User: The target is flagellar protein FliL.

Target sequence: MTKKSLFAGLLLIISQIFSPAIHAEEEVAPQMGYFTLAPDLTTNFVTTGKKLGYIQIRVDILVADNRDLPQLERHNPQIRNALVEVLGQQPEQRIKSLAGREEIRKECLTAINELLLAETGKTLAVDLLFTKYIYQ

Starting minibinder: MIEKLMKMIKKAKTEKEFKALQKMIKKLLKEYENGGDDDMDTENIIRMLKFALLNVEKQIESLRKAKAKKAQ

Folding the sequences together gives this model.
């Protein structure tokens, strides 16, 4: 049995499997992914005193389809700006409370998805995690 | 742990492999949710486990649909 004969048999078998030309073939479920916003985001917030507060965050954005990660990377500057804007609107008490952090996380997720919808046509972010959240 | 889990999900190809991952993820979720810790690291682990569970369950459903189509 020659290698060409084996190859020809294999090709015929493969073409038989693909013969239906199912355009709506079984959907291969996409693999999930996450995007880490780098570098960490640092910004100021207003305190009750005369000094500005500082907050440093690290953000992971979860996507259902890892093929969308390049879109997040492409829009990194706009994503960062949206997060700075959300944080800049927050009073000190919200930033420093556990309940406030969760509210801010949800607002960040909404802001990112509004941006991604406008830029890409889809709300690509499934969830957003703070993996660092340090204030002083 | 989460990185190892994500690698295992990436490598899995069969329904049996995804079902084993599903059982492991559900067990881990139960342990972390029952642990009573409410720090940020625990919250993130739980969110990542729930996210991984959803992905694994989608993979199982996709494989079942493909199997049902071929059986027709």
């Amino acid at each position: 049995m020659t290698k060409k004969s084996l190859f020809a048999g294999l090709l015929l078998i493969i073409s038989q499997i693909f013969s239906p030309a199912i355009h709506a073939e079984e959907e291969v479920a996409p693999q999930m992914g996450y995007f880490t916003l780098a570098p960490d985001l640092t910004t100021n917030f207003v305190t009750t005193g005369k000094k500005l507060g500082y907050i440093q965050i690290r953000v992971d954005i979860l996507v259902a389809d890892n093929r969308d990660l390049p879109q997040l990377e492409r829009h990194n500057p706009q994503i960062r700006n949206a997060l700075v804007e959300v944080l800049g609107q927050q009073p000190e008490q919200r930033i420093k409370s556990l309940a406030g952090r969760e509210e801010i996380r949800k607002e960040c997720l909404t802001a990112i998805n509004e941006l991604l919808l406008a830029e890409t046509g889809k709300t690509l972010a499934v969830d957003l995690l703070f993996t660092k959240y340090i204030y002083q | 742990m989460i990185e190892k889990l994500m690698k295992m999900i990436k490598k899995a190809k069969t329904e049996k492999e995804f079902k084993a991952l599903q059982k492991m993820i559900k067990k881990l979720l139960k342990e972390y949710e029952n642990g009573g810790d409410d720090d940020m690291d625990t919250e993130n682990i739980i969110r990542m486990l729930k996210f991984a569970l959803l992905n694994v369950e989608k993979q199982i459903e996709s494989l079942r649909k493909a199997k049902a189509k071929k059986a027709q």

Every structure and binding outcome here is a computed prediction, not a measurement.

For the first trial, should binder swap M40->Q be considered a gain-of-binding variant?

Model: No, it is predicted to lose binding, so the starting design remains the reference, the best so far. M40, on binder helix 3, rests against target R101, F130, T131, K132 and Y133. Glutamine keeps only R101, to which it hydrogen-bonds. A polar amide probably suits this site less than a nonpolar side chain does.

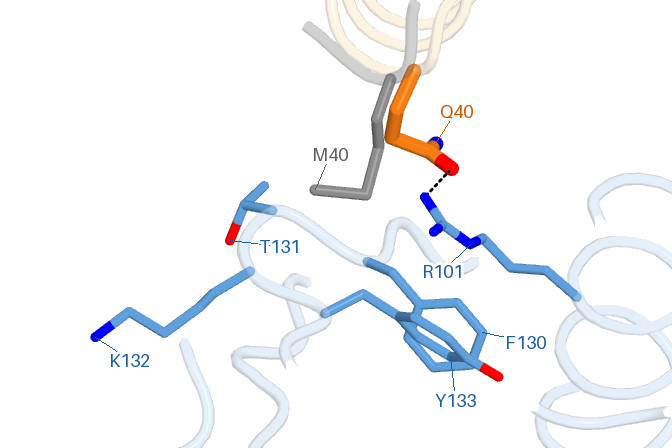
M40->Q beside target R101 and F130 to Y133, with the old side chain gray, the new one orange and target residues blue. Only one of the repeated predictions is pictured each time, with dashes for its possible hydrogen bonds; a bond that most other predictions lack is treated as absent in the text.

User: Can the E43->R/R47->E/K69->Q variant out-bind the reference?

Model: No, it falls far short in the prediction, with no reliable placement on the target. In the reference, binder E43 forms a salt bridge with target R101, and binder R47 pairs with target E102 and D127. Binder K69, further along helix 3, has no steady contact. The reversals plausibly turn attraction into repulsion, though this trial cannot separate the swaps.

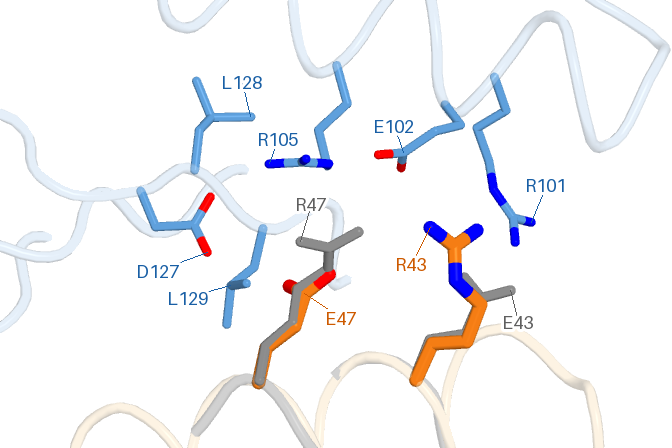
E43->R and R47->E laid onto the reference pose, near target R101, E102, R105 and D127.

User: Does I45->T compromise binding relative to the reference?

Model: No, it's a predicted improvement and becomes the reference. Neither side chain at this helix 3 position steadily touches the target, so the effect seems indirect. Binder M48, F51 and L54 gain contact with target Y34, G33 and M32, respectively, while binder M6, N44 and F51 lose target M32, L129 and V126. That exchange does not clearly explain the gain.

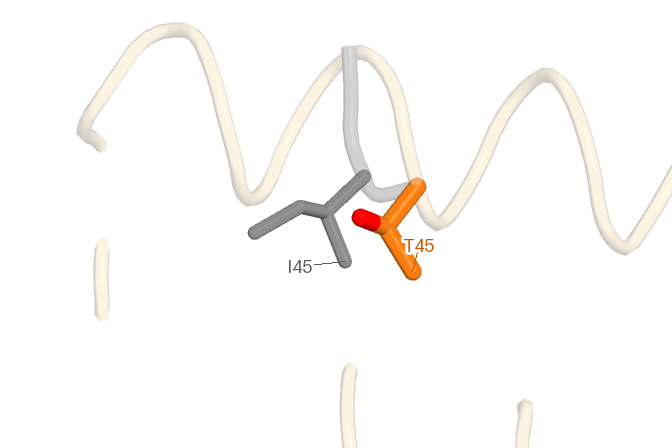
I45->T, with no target residue close enough to draw.

User: I'm tempted to drop E3->Q/M40->W/Q59->E. Would that mean missing a better binder?

Model: No, drop it; predicted binding declines sharply, and the binder's position becomes uncertain. In the reference, binder E3 on helix 1 has no steady partner, while Q59 on helix 3 hydrogen-bonds to the backbone of target A29 and P30. Glutamate cannot donate such bonds, and tryptophan may crowd the site beside target R101, but neither explanation is isolated here.

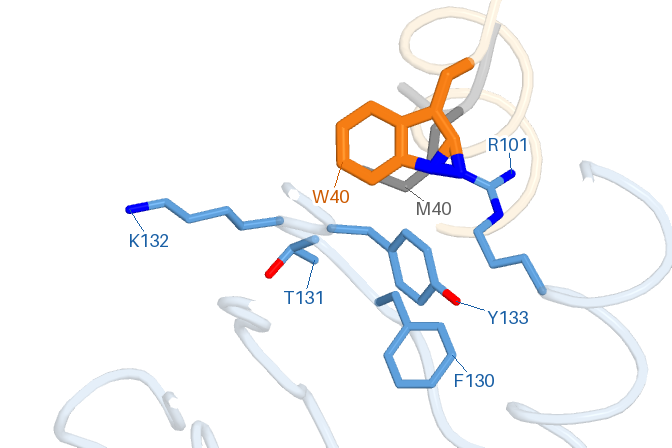
M40->W beside target R101 and F130 to Y133.

User: Could M40->Y weaken the interaction with the target?

Model: Yes, it is expected to weaken it. Tyrosine touches target R101 and F130 and hydrogen-bonds to the F130 backbone, but gives up methionine's contacts with T131, K132 and Y133. Binder R47 also loses its salt bridge to target D127. A rigid ring may fit here only by disturbing its neighbors.

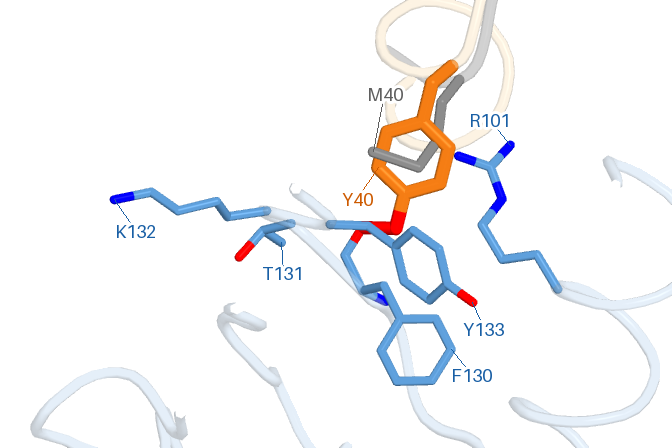
M40->Y near target R101 and F130 to Y133, with the old binder laid onto the new pose.

User: What's E3->Q/F18->Y/Q59->R likely to do to binding?

Model: It is predicted to diminish it greatly. Binder position 3 still lacks a steady contact, and position 18, on helix 2, still only grazes target Q31. Arginine at 59 lies against target V28 and Q31 instead of bonding to the A29 and P30 backbone. The binder shifts, and its N55 loses a hydrogen bond to target Q31. The lost backbone bonds are a plausible cause, though the other swaps may contribute.

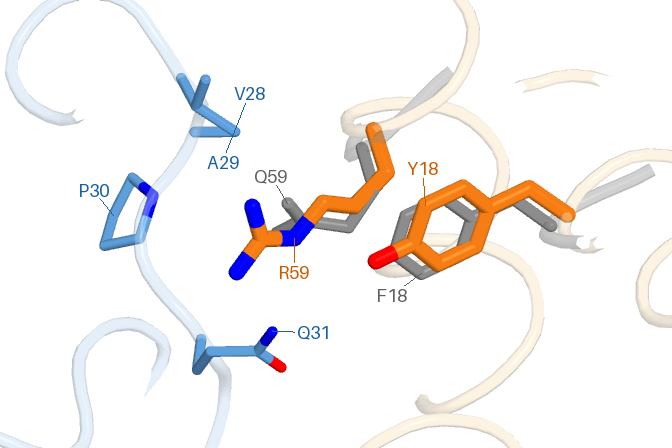
Q59->R and F18->Y with target V28, A29, P30 and Q31.

User: Should M48->K be considered a gain-of-binding variant?

Model: No, it loses binding in the model. M48, on binder helix 3, sits against target Y34, L62 and L129. Lysine keeps L129 and forms a salt bridge with target D60, but leaves Y34 and L62. The new charge pair apparently does not repay the loss of hydrophobic contact.

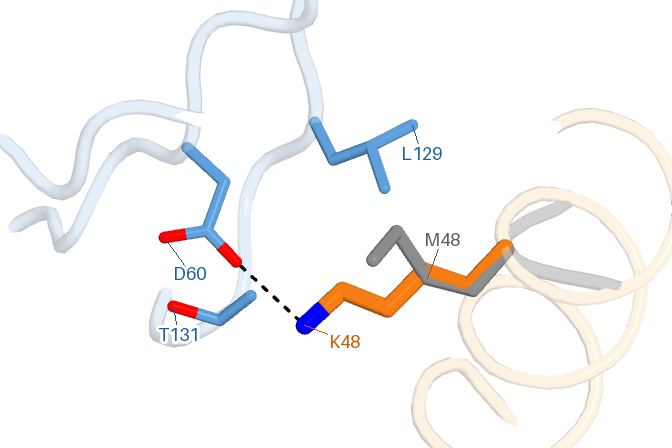
M48->K near target D60, L129 and T131, with the old binder laid onto the new pose.

User: Can the R47->Q variant out-bind the reference?

Model: No, it is predicted to fall far short, and no dependable bound arrangement emerges. Binder R47 pairs with target E102 and D127 and leans on L129. Glutamine is shorter and neutral, so it cannot make those salt bridges. They seem to outweigh any repulsion between arginine and nearby target R105.

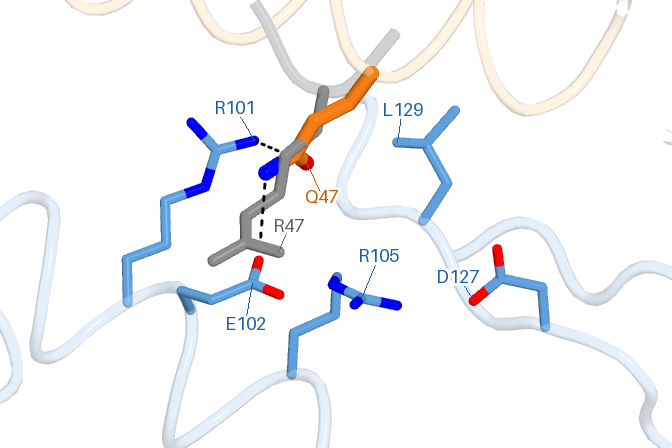
R47->Q among target R101, E102, R105, D127 and L129.

User: Does M40->L compromise binding relative to the reference?

Model: No, predicted binding about matches it, and the reference keeps M40. Leucine holds target R101 but loses F130 through Y133, and binder E43 comes near the like-charged target E102. Those lost contacts therefore look dispensable. Since glutamine and tyrosine fare worse, what seems to matter is a nonpolar side chain of moderate size.

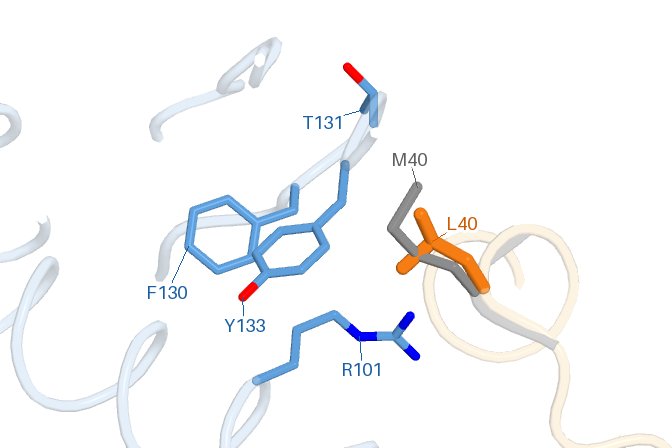
M40->L near target R101, F130, T131 and Y133, with the old binder laid onto the new pose.

User: I'm tempted to drop K10->L. Would I be missing a better binder?

Model: No, it is predicted to bind about the same, so the reference stands. K10, on binder helix 1, only brushes target Q31, whereas leucine settles against it, and binder M6 and I9 reach target M32. However, binder M48 loses target Y34 and L129, and binder F51 loses target G33. The gains and losses may cancel.

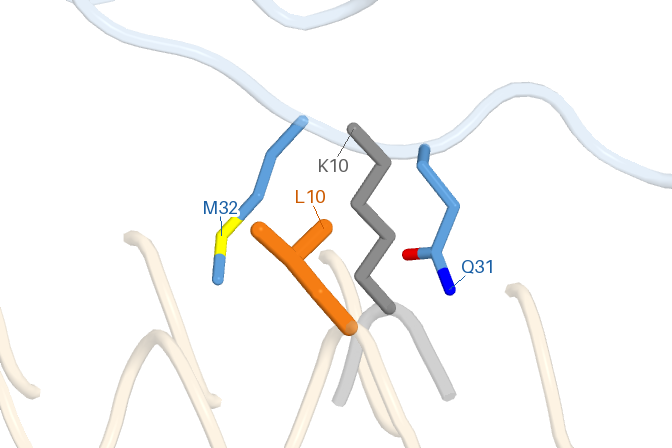
K10->L beside target Q31 and M32.

User: Could R47->E alone weaken the interaction?

Model: Yes, it is expected to weaken it severely, leaving no trustworthy model of the complex. Glutamate would put a negative charge where arginine pairs with the acidic target E102 and D127. Because neutral glutamine also fares badly, losing arginine's interactions may be damaging enough without added repulsion.

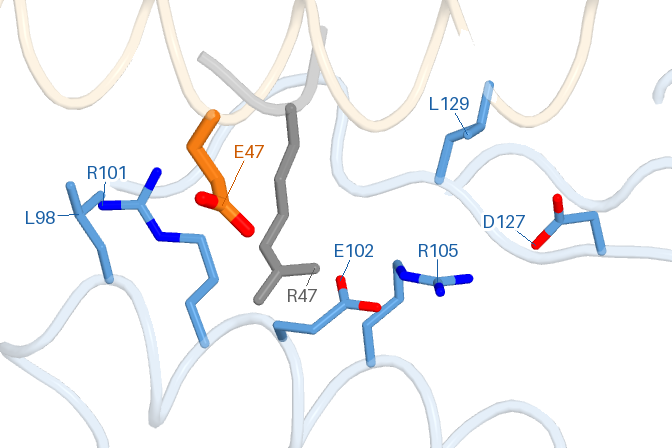
R47->E among target R101, E102, R105, D127 and L129.

User: What's F18->L likely to do to binding?

Model: Likely nothing, by the prediction, so it is not carried forward. Binder F18 only skims target Q31, and leucine has no steady contact. Nearby contacts rearrange, with binder Q59 gaining a hydrogen bond to target Q31 but no longer resting against A29. The ring at 18 appears to add little to the interface.

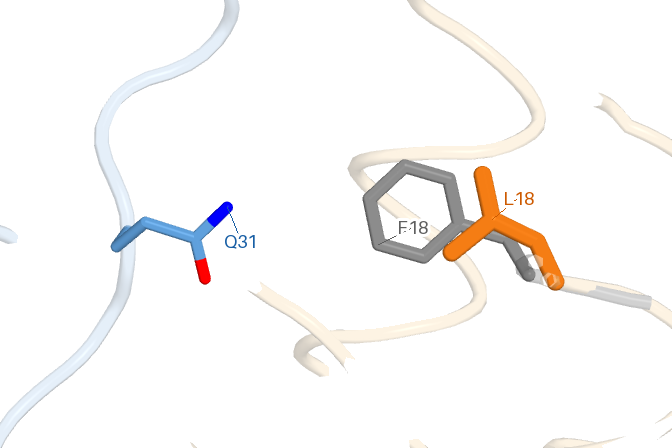
F18->L near target Q31.

User: Should Q59->N count as a gain-of-binding variant?

Model: No, it shows a large predicted loss. Asparagine keeps the amide but is one carbon shorter. It still touches target A29 and bonds to its backbone, but the bond to P30 is gone. The binder shifts, separating its L54 from target M32 and breaking the hydrogen bond from its N55 to target Q31. This suggests that reach matters at 59 as well as chemistry.

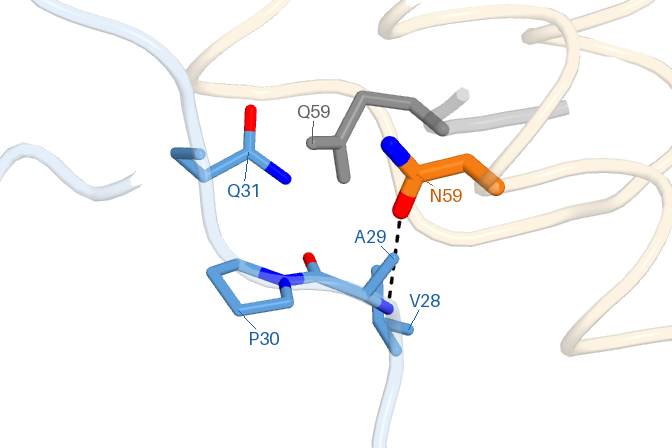
Q59->N beside target V28, A29, P30 and Q31.

User: Can the L54->V/K58->Y/Q59->E variant out-bind the reference?

Model: No, its computed binding falls far short. Along binder helix 3, valine loses leucine's contact with target M32, and tyrosine trades lysine's hydrogen bond to the target A64 backbone for contact with P30. Glutamate hardly reaches target A29 and P30, and the binder moves. The lost backbone bonds may matter, but no single swap can take the blame.

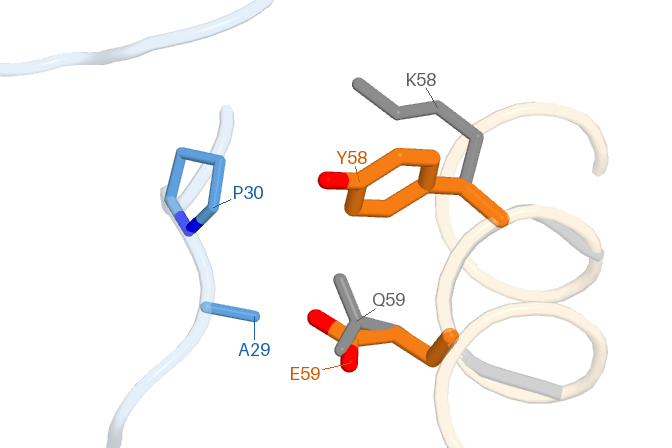
Q59->E and K58->Y near target A29 and P30, with the old binder laid onto the new pose.

User: Does M6->Y compromise binding relative to the reference?

Model: No, it's a predicted improvement, and the reference now carries M6->Y/I45->T. M6, on binder helix 1, only grazes target Y34, whereas tyrosine rests firmly against it. The binder's placement adjusts with no other contact gained or lost. The broad aromatic ring probably gives Y34 a better surface to lie against.

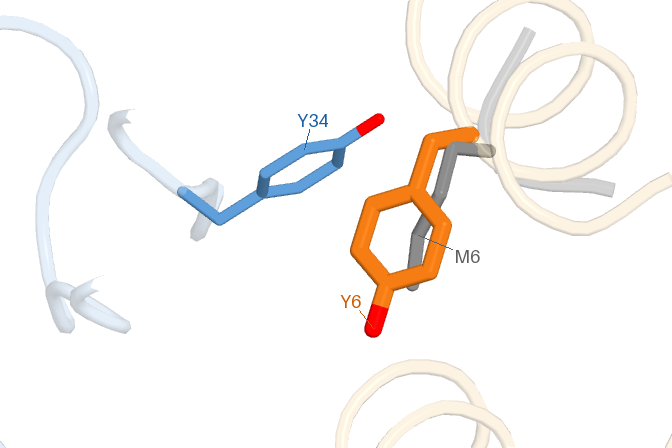
M6->Y beside target Y34.

User: I'm tempted to drop F18->L/F51->M/Q59->M. Would that mean missing a better binder?

Model: No, drop it; modelled binding declines steeply. F51, on binder helix 3, covers target M32, G33, L62 and V126, and methionine there loses G33 but adds V63 and A64. Methionine at 59 touches target V28 but lacks glutamine's bonds to the A29 and P30 backbone, while binder L18 has no steady contact. The loss fits the other swaps at 59, though the effect of F51->M alone is unknown.

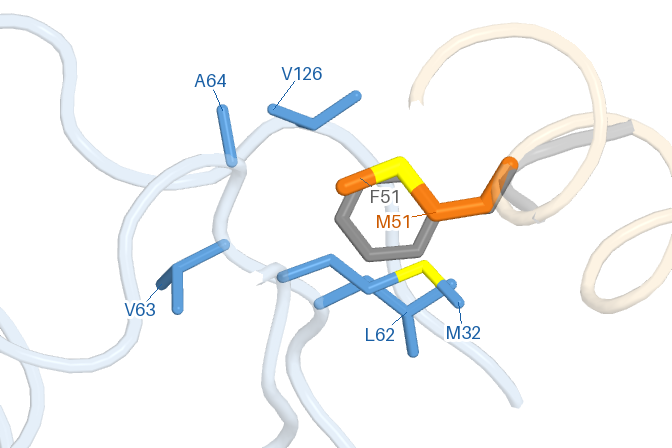
F51->M among target M32, L62, V63, A64 and V126, with the old binder laid onto the new pose.

User: Could K10->L weaken the interaction now that the binder has Y6?

Model: Yes, here it is predicted to weaken it. Leucine again makes fuller contact with target Q31, and binder Y6 and I9 reach target M32. But the binder's I9 backbone loses a hydrogen bond to Q31, and binder M48 leaves target Y34 and L62. Those losses may explain why a previously neutral swap is costly in this setting.

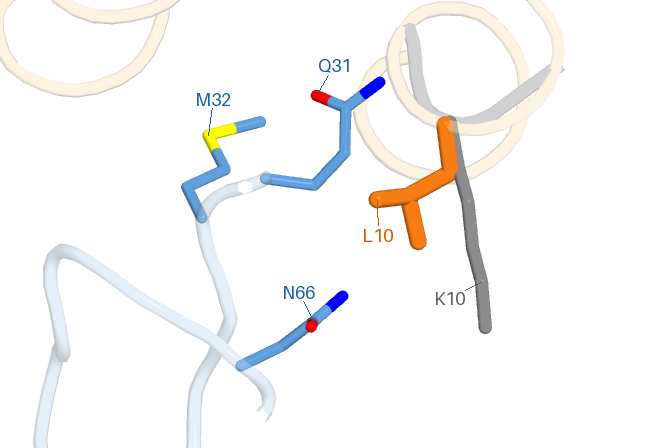
K10->L near target Q31, M32 and N66, with the old binder laid onto the new pose.

User: What's K10->L/M40->L/A52->M likely to do to binding?

Model: It is predicted to enhance it, and all three swaps join the reference. A52, on binder helix 3, has no steady contact, but the longer methionine reaches target M32, as binder Y6, I9 and L10 now do. Binder L40 keeps only target R101, binder M48 loses target Y34 and L129, and binder L54 leaves M32.

Enclosing target M32 in nonpolar side chains may outweigh those losses. Alone, K10->L fares worse on the same reference and M40->L ties on an earlier one, but A52->M is never tried singly, so the credit belongs to the combination.

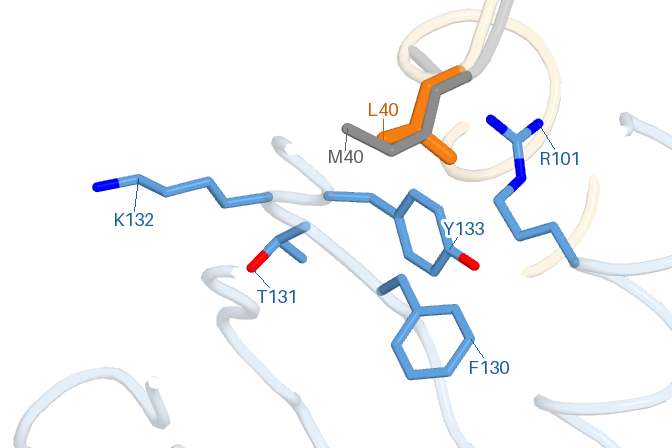
M40->L near target R101 and F130 to Y133, with the old binder laid onto the new pose.

User: Which design is best overall, and what does this target want from a binder?

Model: The best carries M6->Y/K10->L/M40->L/I45->T/A52->M. Its predicted binding is far better than the starting design's, and its interface is modelled with confidence.

Final sequence: MIEKLYKMILKAKTEKEFKALQKMIKKLLKEYENGGDDDLDTENTIRMLKFMLLNVEKQIESLRKAKAKKAQ

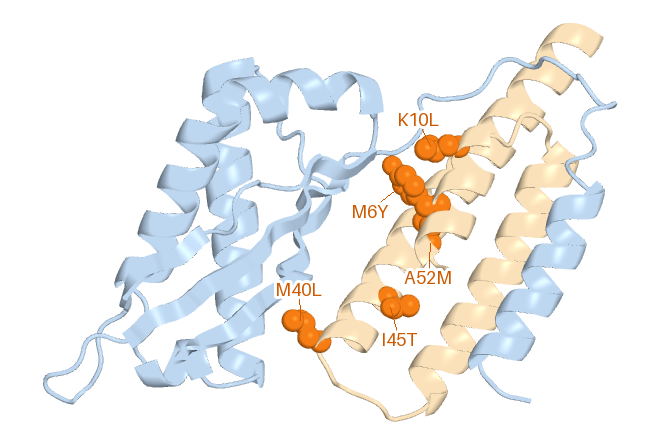
The whole final complex, with the target pale blue, the binder pale orange and side chains that differ from the start as orange spheres.

The predictions favor a binder whose helix 3 holds the target through polar anchors on either side of a hydrophobic center. On one side, they favor arginine at 47, pairing with target E102 and D127. Beside it, binder E43 pairs with target R101, binder N44 bonds to the target F130 backbone, and position 40 does best with methionine or leucine. On the other side, they favor glutamine at 59, long enough to bond to the backbone of target A29 and P30, with binder N55, K58 and S62 also bonding to the target's backbone.

Between the anchors, binder F51 covers target M32, L62, V63 and V126. The predictions favor tyrosine at 6 against target Y34 and, in combination with L40, nonpolar L10 and M52 around target M32. Threonine at 45 is also favored, for reasons the contacts leave unclear.

They disfavor neutralizing or reversing the charge at 47, shortening the side chain at 59, placing glutamine or tyrosine at 40, and putting lysine at 48. Charged or nonpolar replacements at 59 and tryptophan at 40 also look risky, though they appear only alongside other swaps.